# Mutating a helical minibinder against a restriction-modification specificity protein

The starting design was a 70-residue minibinder that laid two helices along a helical stretch of its target, a type I restriction modification DNA specificity domain-containing protein from the Bacteroidota/Chlorobiota group.

Target sequence: MPILNSISSIRTGVYLQPLVKGDARYLQIKDFNSRGEFTGGPVAEIQMETKLERHLLKQGDILFAAKGSKNFAAVISELAKPSVASSAFFVIRQSSGYLPEFLAWFINHPRTQNELKVEAKGSAMHSISIKALEALEVSLPDKKTQELIVMIDKLRSREKELSNELDEIKDSLIDTKIFSKIRQ

Starting design: MEERELKERLRRAIEEDEEIEEELEKLVSMVLETPSDEDDEMSRGFRELFRIAFEGRSRAFFLYAWLLEA

The predicted pose of the binder on its target:
């Protein structure tokens, strides 16, 4: 099993003072939910400078929230504007041809999260170090298997959302029947 | 919640259920097209996993039928 550092480059994001308006987005942990999904809300901005160009995010980059109580991996799949990540993130960029969505799934899986938490409990801040992330052993199957796993995970998520919606509808139906009886 | 709104939510749920079924068929097709000469344990393993993972998907249709019968 390869270690993460052998299949990716990992860099810390950058600390910048956010502005109300700028020509680039400054992605912060608050822009994502606990599953690593972008919330779609307003995003802070910064003014691009030549020294920040090496911090520009690319499609397929993975942001790993390393600091604080939230530890998730989020794939950068669409960039409407130039974007950089805050220093609360490690930026994982592939050097091998794996699917970024597969690696994010692997990192977000409870088994991997528990392994990373064990490493963090040895630190005073309970944050995950870049060294712990670099040393993470990755079960990396062939590309076709990666695709299958990602598709299965996406379908399971859609099915779970549908099941939750049906539970809510069922509850509403039951309430409607009960209250139509009570109003008699 | 109005019965009209509830029927509309159920119609959307049935559409989503059908879309999930279509995507599941694509996944099954991908597994069947795997070039492995072992159409025994690996292919059967993935098909059984798909069946277990998506068993019970027809709840939307039962709720819609129940609403119409009431």

Here, residues numbered up to 70 belong to the binder, and those from 144 onward to the target. The binder covered a hydrophobic stripe running from Leu148 to Leu173. Alongside it, Arg9 formed salt bridges with Glu165 and Glu168, Glu16 and Glu19 with Arg158, Arg57 with Glu159, and Arg59 with Asp167.

All structures, and every verdict on whether a mutation helped, hurt or preserved binding, came from computation rather than measurement. Each mutant was compared with the parent sequence, the best design up to that point.

## Tyrosine at 27, arginine at 34

With tyrosine in place of Leu27 and arginine in place of Thr34, the mutant was predicted to bind far worse. Leu27 had nestled against Met151, Ile152 and Leu155, while Thr34 only grazed Lys144. The mutant could not be placed reliably, so crowding by the aromatic ring was only a guess.

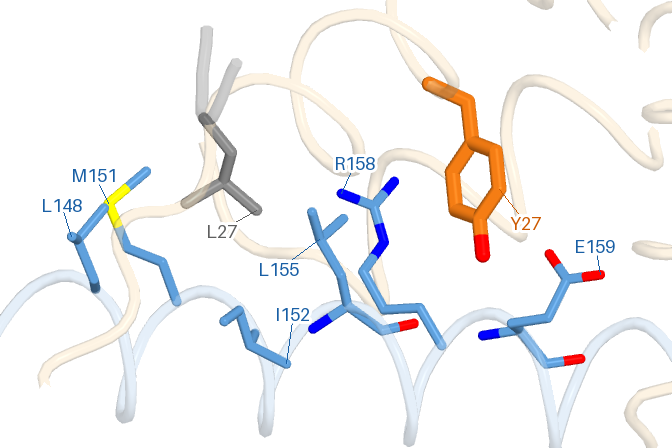
Tyrosine in place of Leu27, overlaid on the parent's pose near Met151, Ile152 and Leu155, with the old side chain gray, the new one orange and target residues blue. Throughout, dashed lines are the polar contacts of just the one model drawn; the text goes by what most predictions agree on, which may be fewer bonds.

## Arginine at 16, aspartate at 23

Arginine in place of Glu16 and aspartate in place of Glu23 left the modelled interface about as good as before. Arg16 still touched Leu162, but positions 16 and 19 lost their salt bridges to Arg158. Asp23 left Leu155 and paired with Arg158, perhaps compensating. The parent sequence stayed.

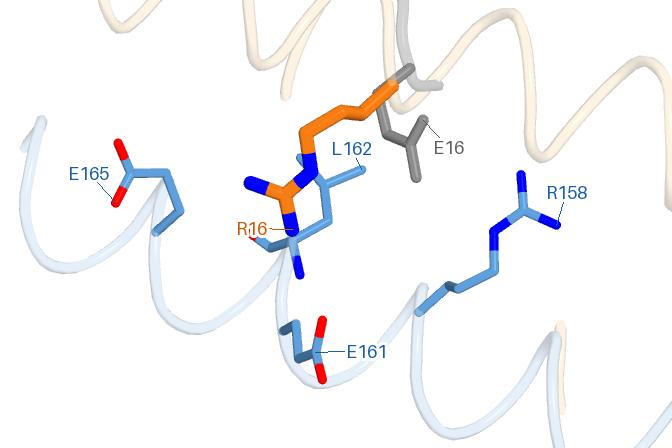
Arginine in place of Glu16, with target Arg158, Leu162 and Glu165.

## Valine at 20, methionine at 57

Valine in place of Ile20, with methionine in place of Arg57, was expected to make a much weaker binder. Ile20 had rested against Leu155 and Arg158, and Arg57 had paired with Glu159. No dependable pose emerged; the shorter side chain or the missing charge could have been responsible.

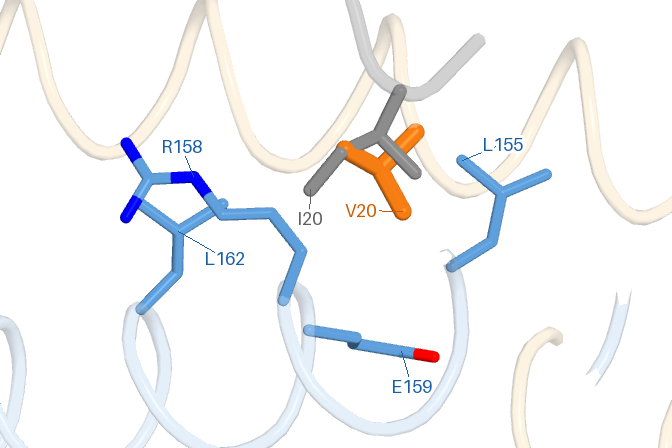
Valine in place of Ile20, with target Leu155 and Arg158.

## Glutamine at 16, isoleucine at 27

The modelled interface deteriorated with glutamine in place of Glu16 and isoleucine in place of Leu27. Glutamine lacked the charge that had engaged Arg158, and isoleucine changed the branching beside Met151, Ile152 and Leu155. The pose was too uncertain to implicate either.

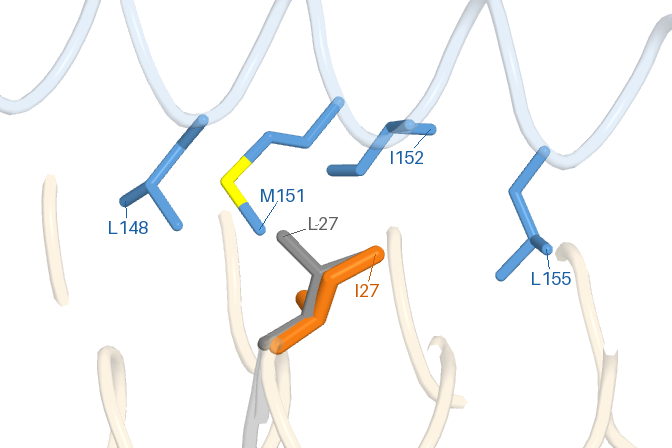
Isoleucine in place of Leu27, with target Met151, Ile152 and Leu155.

## Methionine at 10, tyrosine at 17

The mutant with methionine in place of Leu10 and tyrosine in place of Asp17 was predicted to bind better. Asp17 had sat close to the like-charged Glu159. Tyr17 instead hydrogen-bonded to Glu159 and the Ser163 backbone, and lay against Leu162 and Leu166. Met10 kept Ile169 and also reached Leu166.

Relieved repulsion and fuller packing plausibly outweighed losses elsewhere, including Glu16's salt bridge. Both mutations entered the parent sequence.

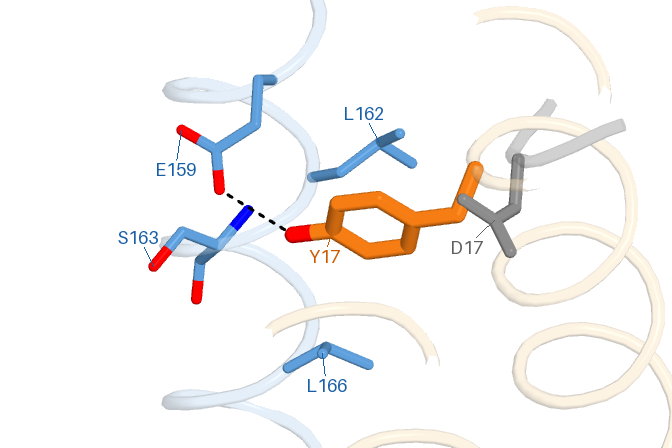
Tyrosine in place of Asp17, with target Glu159, Leu162, Ser163 and Leu166.

## Tyrosine at 20, phenylalanine at 23

Tyrosine in place of Ile20 and phenylalanine in place of Glu23 made the modelled interface deteriorate sharply. Both original residues had touched Leu155, and Glu23 had by now paired with Arg158. The rings may have been too bulky, though no trustworthy pose was available to show it.

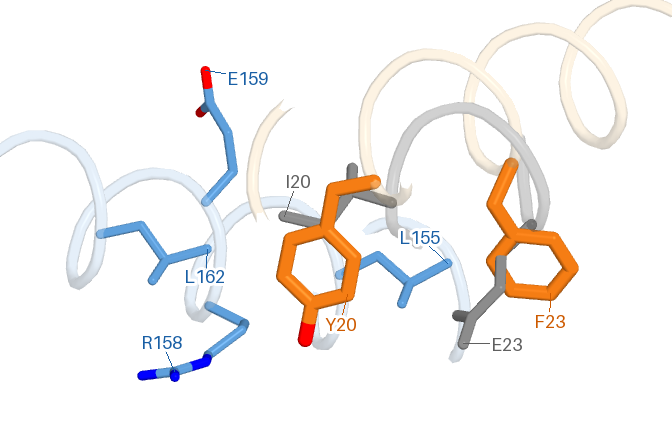
Tyrosine in place of Ile20 and phenylalanine in place of Glu23, with target Leu155 and Arg158.

## Isoleucine at 27, arginine at 34

With isoleucine in place of Leu27 and arginine in place of Thr34, the modelled interface improved. Ile27 preserved the contact with Met151. Arg34 traded threonine's hydrogen bond to Lys144 for packing against Leu148, and Met30 gained contact with Met151.

Each mutation had appeared earlier in a poorer mutant, so its companion or the background evidently mattered. Both were carried forward.

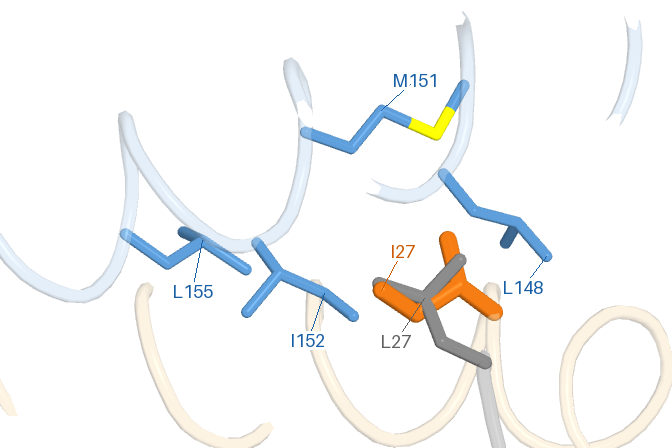
Isoleucine in place of Leu27, with target Leu148 and Met151.

## Phenylalanine at 17, tryptophan at 60

A far weaker binder was expected from phenylalanine in place of Tyr17 and tryptophan in place of Ala60. Lacking the hydroxyl, Phe17 made none of tyrosine's hydrogen bonds, and it lost Leu166. Trp60 found no lasting contact where alanine had fitted against Leu166. The binder moved, breaking the Arg9–Glu168 and Glu19–Arg158 salt bridges.

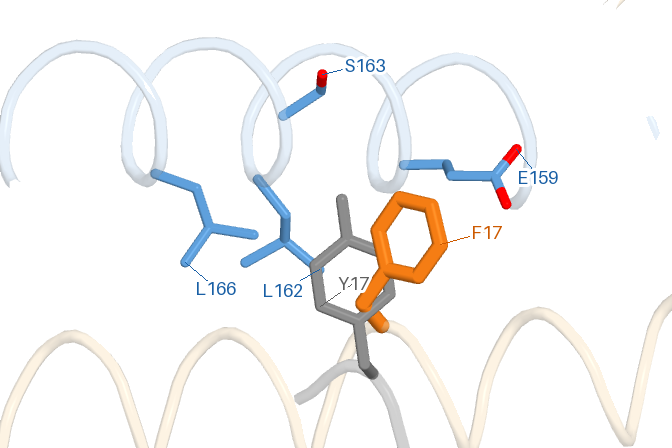
Phenylalanine in place of Tyr17, with target Glu159, Ser163 and Leu166.

## Alanine at 16, leucine at 17

Alanine in place of Glu16 and leucine in place of Tyr17 were together predicted to bind much worse. Ala16 still met Leu162, but Leu17, like phenylalanine, lost the hydrogen bonds and Leu166. The binder was again displaced, suggesting that tyrosine helped anchor it, although neither mutant changed position 17 alone.

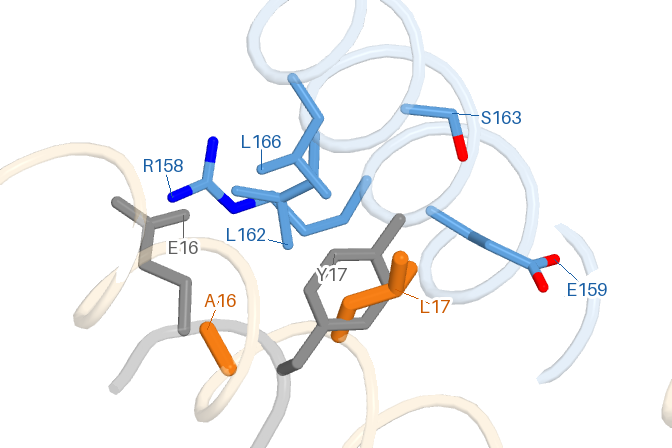
Leucine in place of Tyr17 and alanine in place of Glu16, with target Glu159, Leu162 and Ser163.

## Aspartate at 34, valine at 67

The modelled interface deteriorated greatly with aspartate in place of Arg34 and valine in place of Leu67. Asp34 lost Leu148, and Val67 touched Lys170 instead of Leu173. Shortening side chains at opposite ends of the site may have let the binder slide, and Tyr17 came away from Leu166.

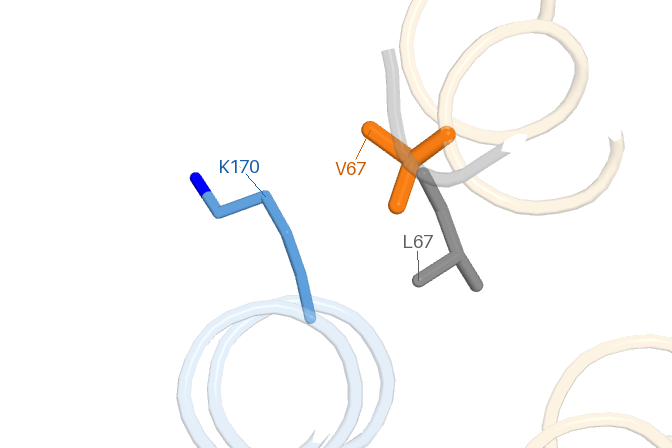
Valine in place of Leu67 near target Lys170, with the old binder overlaid on the new pose.

## Valine at 16, glutamine at 70

Given valine in place of Glu16 and glutamine in place of Ala70, the mutant was expected to be a weaker binder. Val16 retained Leu162, and Gln70 hydrogen-bonded to Lys177, which alanine had only brushed. These contacts did not explain the decline.

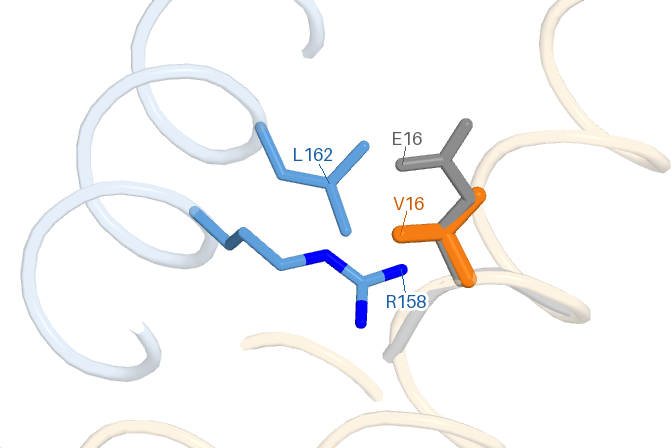
Valine in place of Glu16, with target Arg158 and Leu162.

## Phenylalanine at 10, isoleucine at 56

Phenylalanine in place of Met10, together with isoleucine in place of Gly56, was predicted to bind far worse. Flexible Met10 had fitted against Leu166 and Ile169, and Gly56 had skimmed Leu166. Added bulk there may have clashed, but the mutant's placement was unreliable.

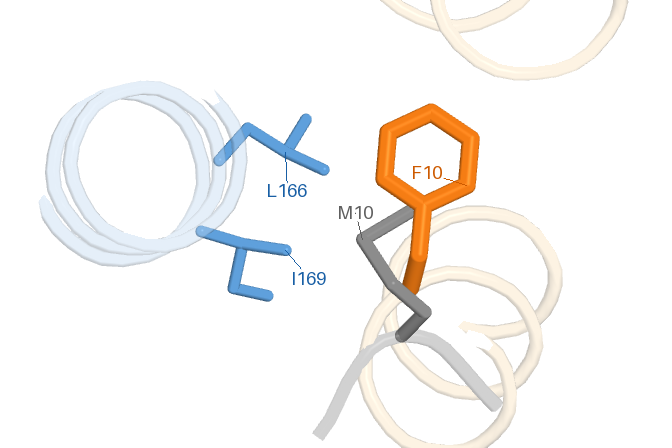
Phenylalanine in place of Met10, with target Leu166 and Ile169.

## Glutamate at 28 and 30

Glutamate in place of Val28 and glutamate in place of Met30 gave what was expected to be a stronger binder. Position 28 had no persistent target contact before or after. Glu30 gave up Met151 but kept Leu148 and formed a salt bridge with Lys144, a plausible but unisolated source of the gain.

Val31 also reached Ile152, while Arg59 lost its hydrogen bond to Ser163. This mutant became the parent sequence.

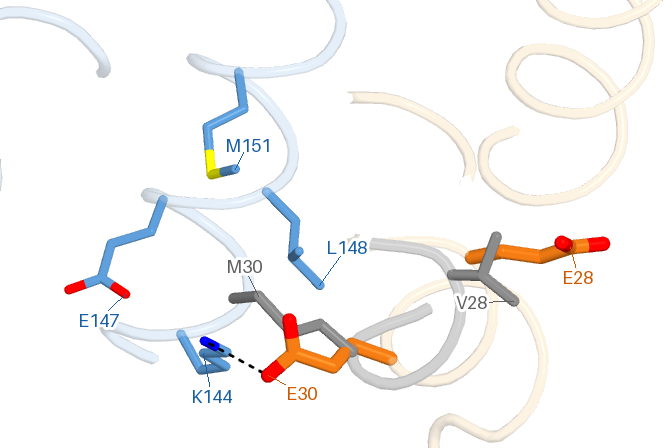
Glutamate in place of Met30 and of Val28, with target Lys144, Leu148 and Met151.

## Isoleucine at 57, lysine at 60

With isoleucine in place of Arg57 and lysine in place of Ala60, the modelled interface deteriorated badly. Arg57 had by then disengaged, whereas Ile57 touched Glu159. Lys60 hydrogen-bonded to Ser163 but abandoned Leu166. The binder repositioned, as it had with Trp60, suggesting little room at position 60.

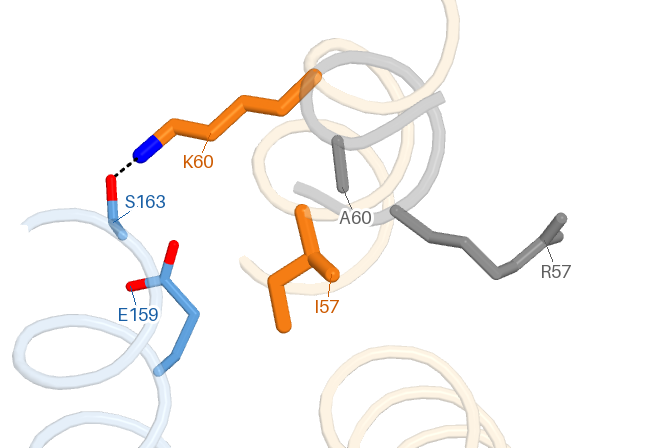
Lysine in place of Ala60 and isoleucine in place of Arg57, near target Glu159 and Ser163, with the old binder overlaid on the new pose.

## Glutamine at 48, histidine at 64

Glutamine in place of Glu48 and histidine in place of Tyr64 yielded a mutant predicted to bind much worse. Neither original residue had consistently touched the target, nor did Gln48. His64 reached Leu166 and hydrogen-bonded to its backbone, but in an altered pose that lost Tyr17's bond to Ser163 and the Arg9–Glu168 and Glu19–Arg158 pairs.

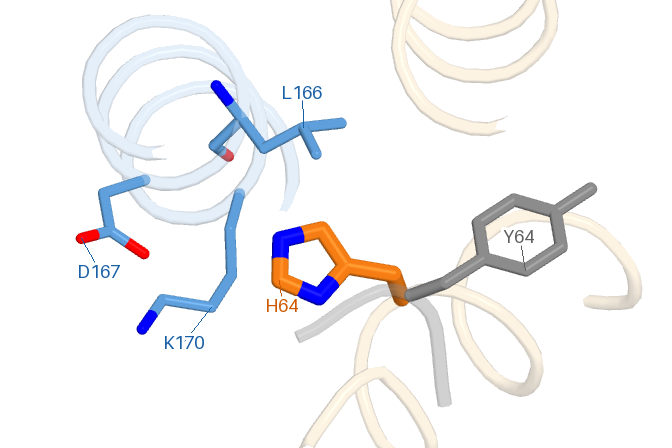
Histidine in place of Tyr64, near target Leu166, Asp167 and Lys170, with the old binder overlaid on the new pose.

## The resulting design and what the target asked for

The best design carried Met10, Tyr17, Ile27, Glu28, Glu30 and Arg34. It was predicted to bind far better than the start, with a confidently modelled interface.

Final sequence: MEERELKERMRRAIEEYEEIEEELEKIESEVLERPSDEDDEMSRGFRELFRIAFEGRSRAFFLYAWLLEA

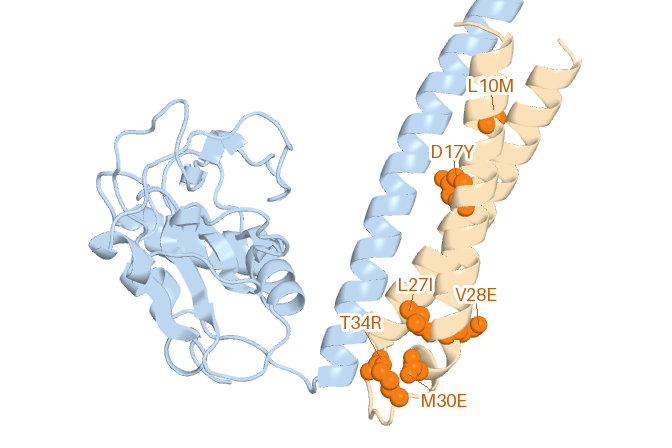
The whole final complex, with the target pale blue, the binder pale orange and side chains differing from the start as orange spheres.

The predictions favored continuous hydrophobic cover of the target's stripe. Ile27, Val31, Met42 and Phe46 covered the Leu148 to Ile152 region; Ile20, Leu24 and Leu49 met Leu155; Met10, Ala60 and Leu63 surrounded Leu166; and Trp66 and Leu67 covered Leu173. In the middle, they favored tyrosine at 17, able both to pack and to hydrogen-bond with Glu159 and Ser163.

Along the edges they favored complementary charges: Glu30 for Lys144, Glu19 for Arg158, Arg9 for Glu165 and Glu168, and Arg59 for Asp167.

With the caution that mutations always came in pairs, the predictions argued against an acid at 17, aromatic rings at 10, 20, 23 or 27, large residues at 56 or 60, and shorter ones at 20, 34 or 67. New contacts were a poor bargain whenever they came with a displaced binder.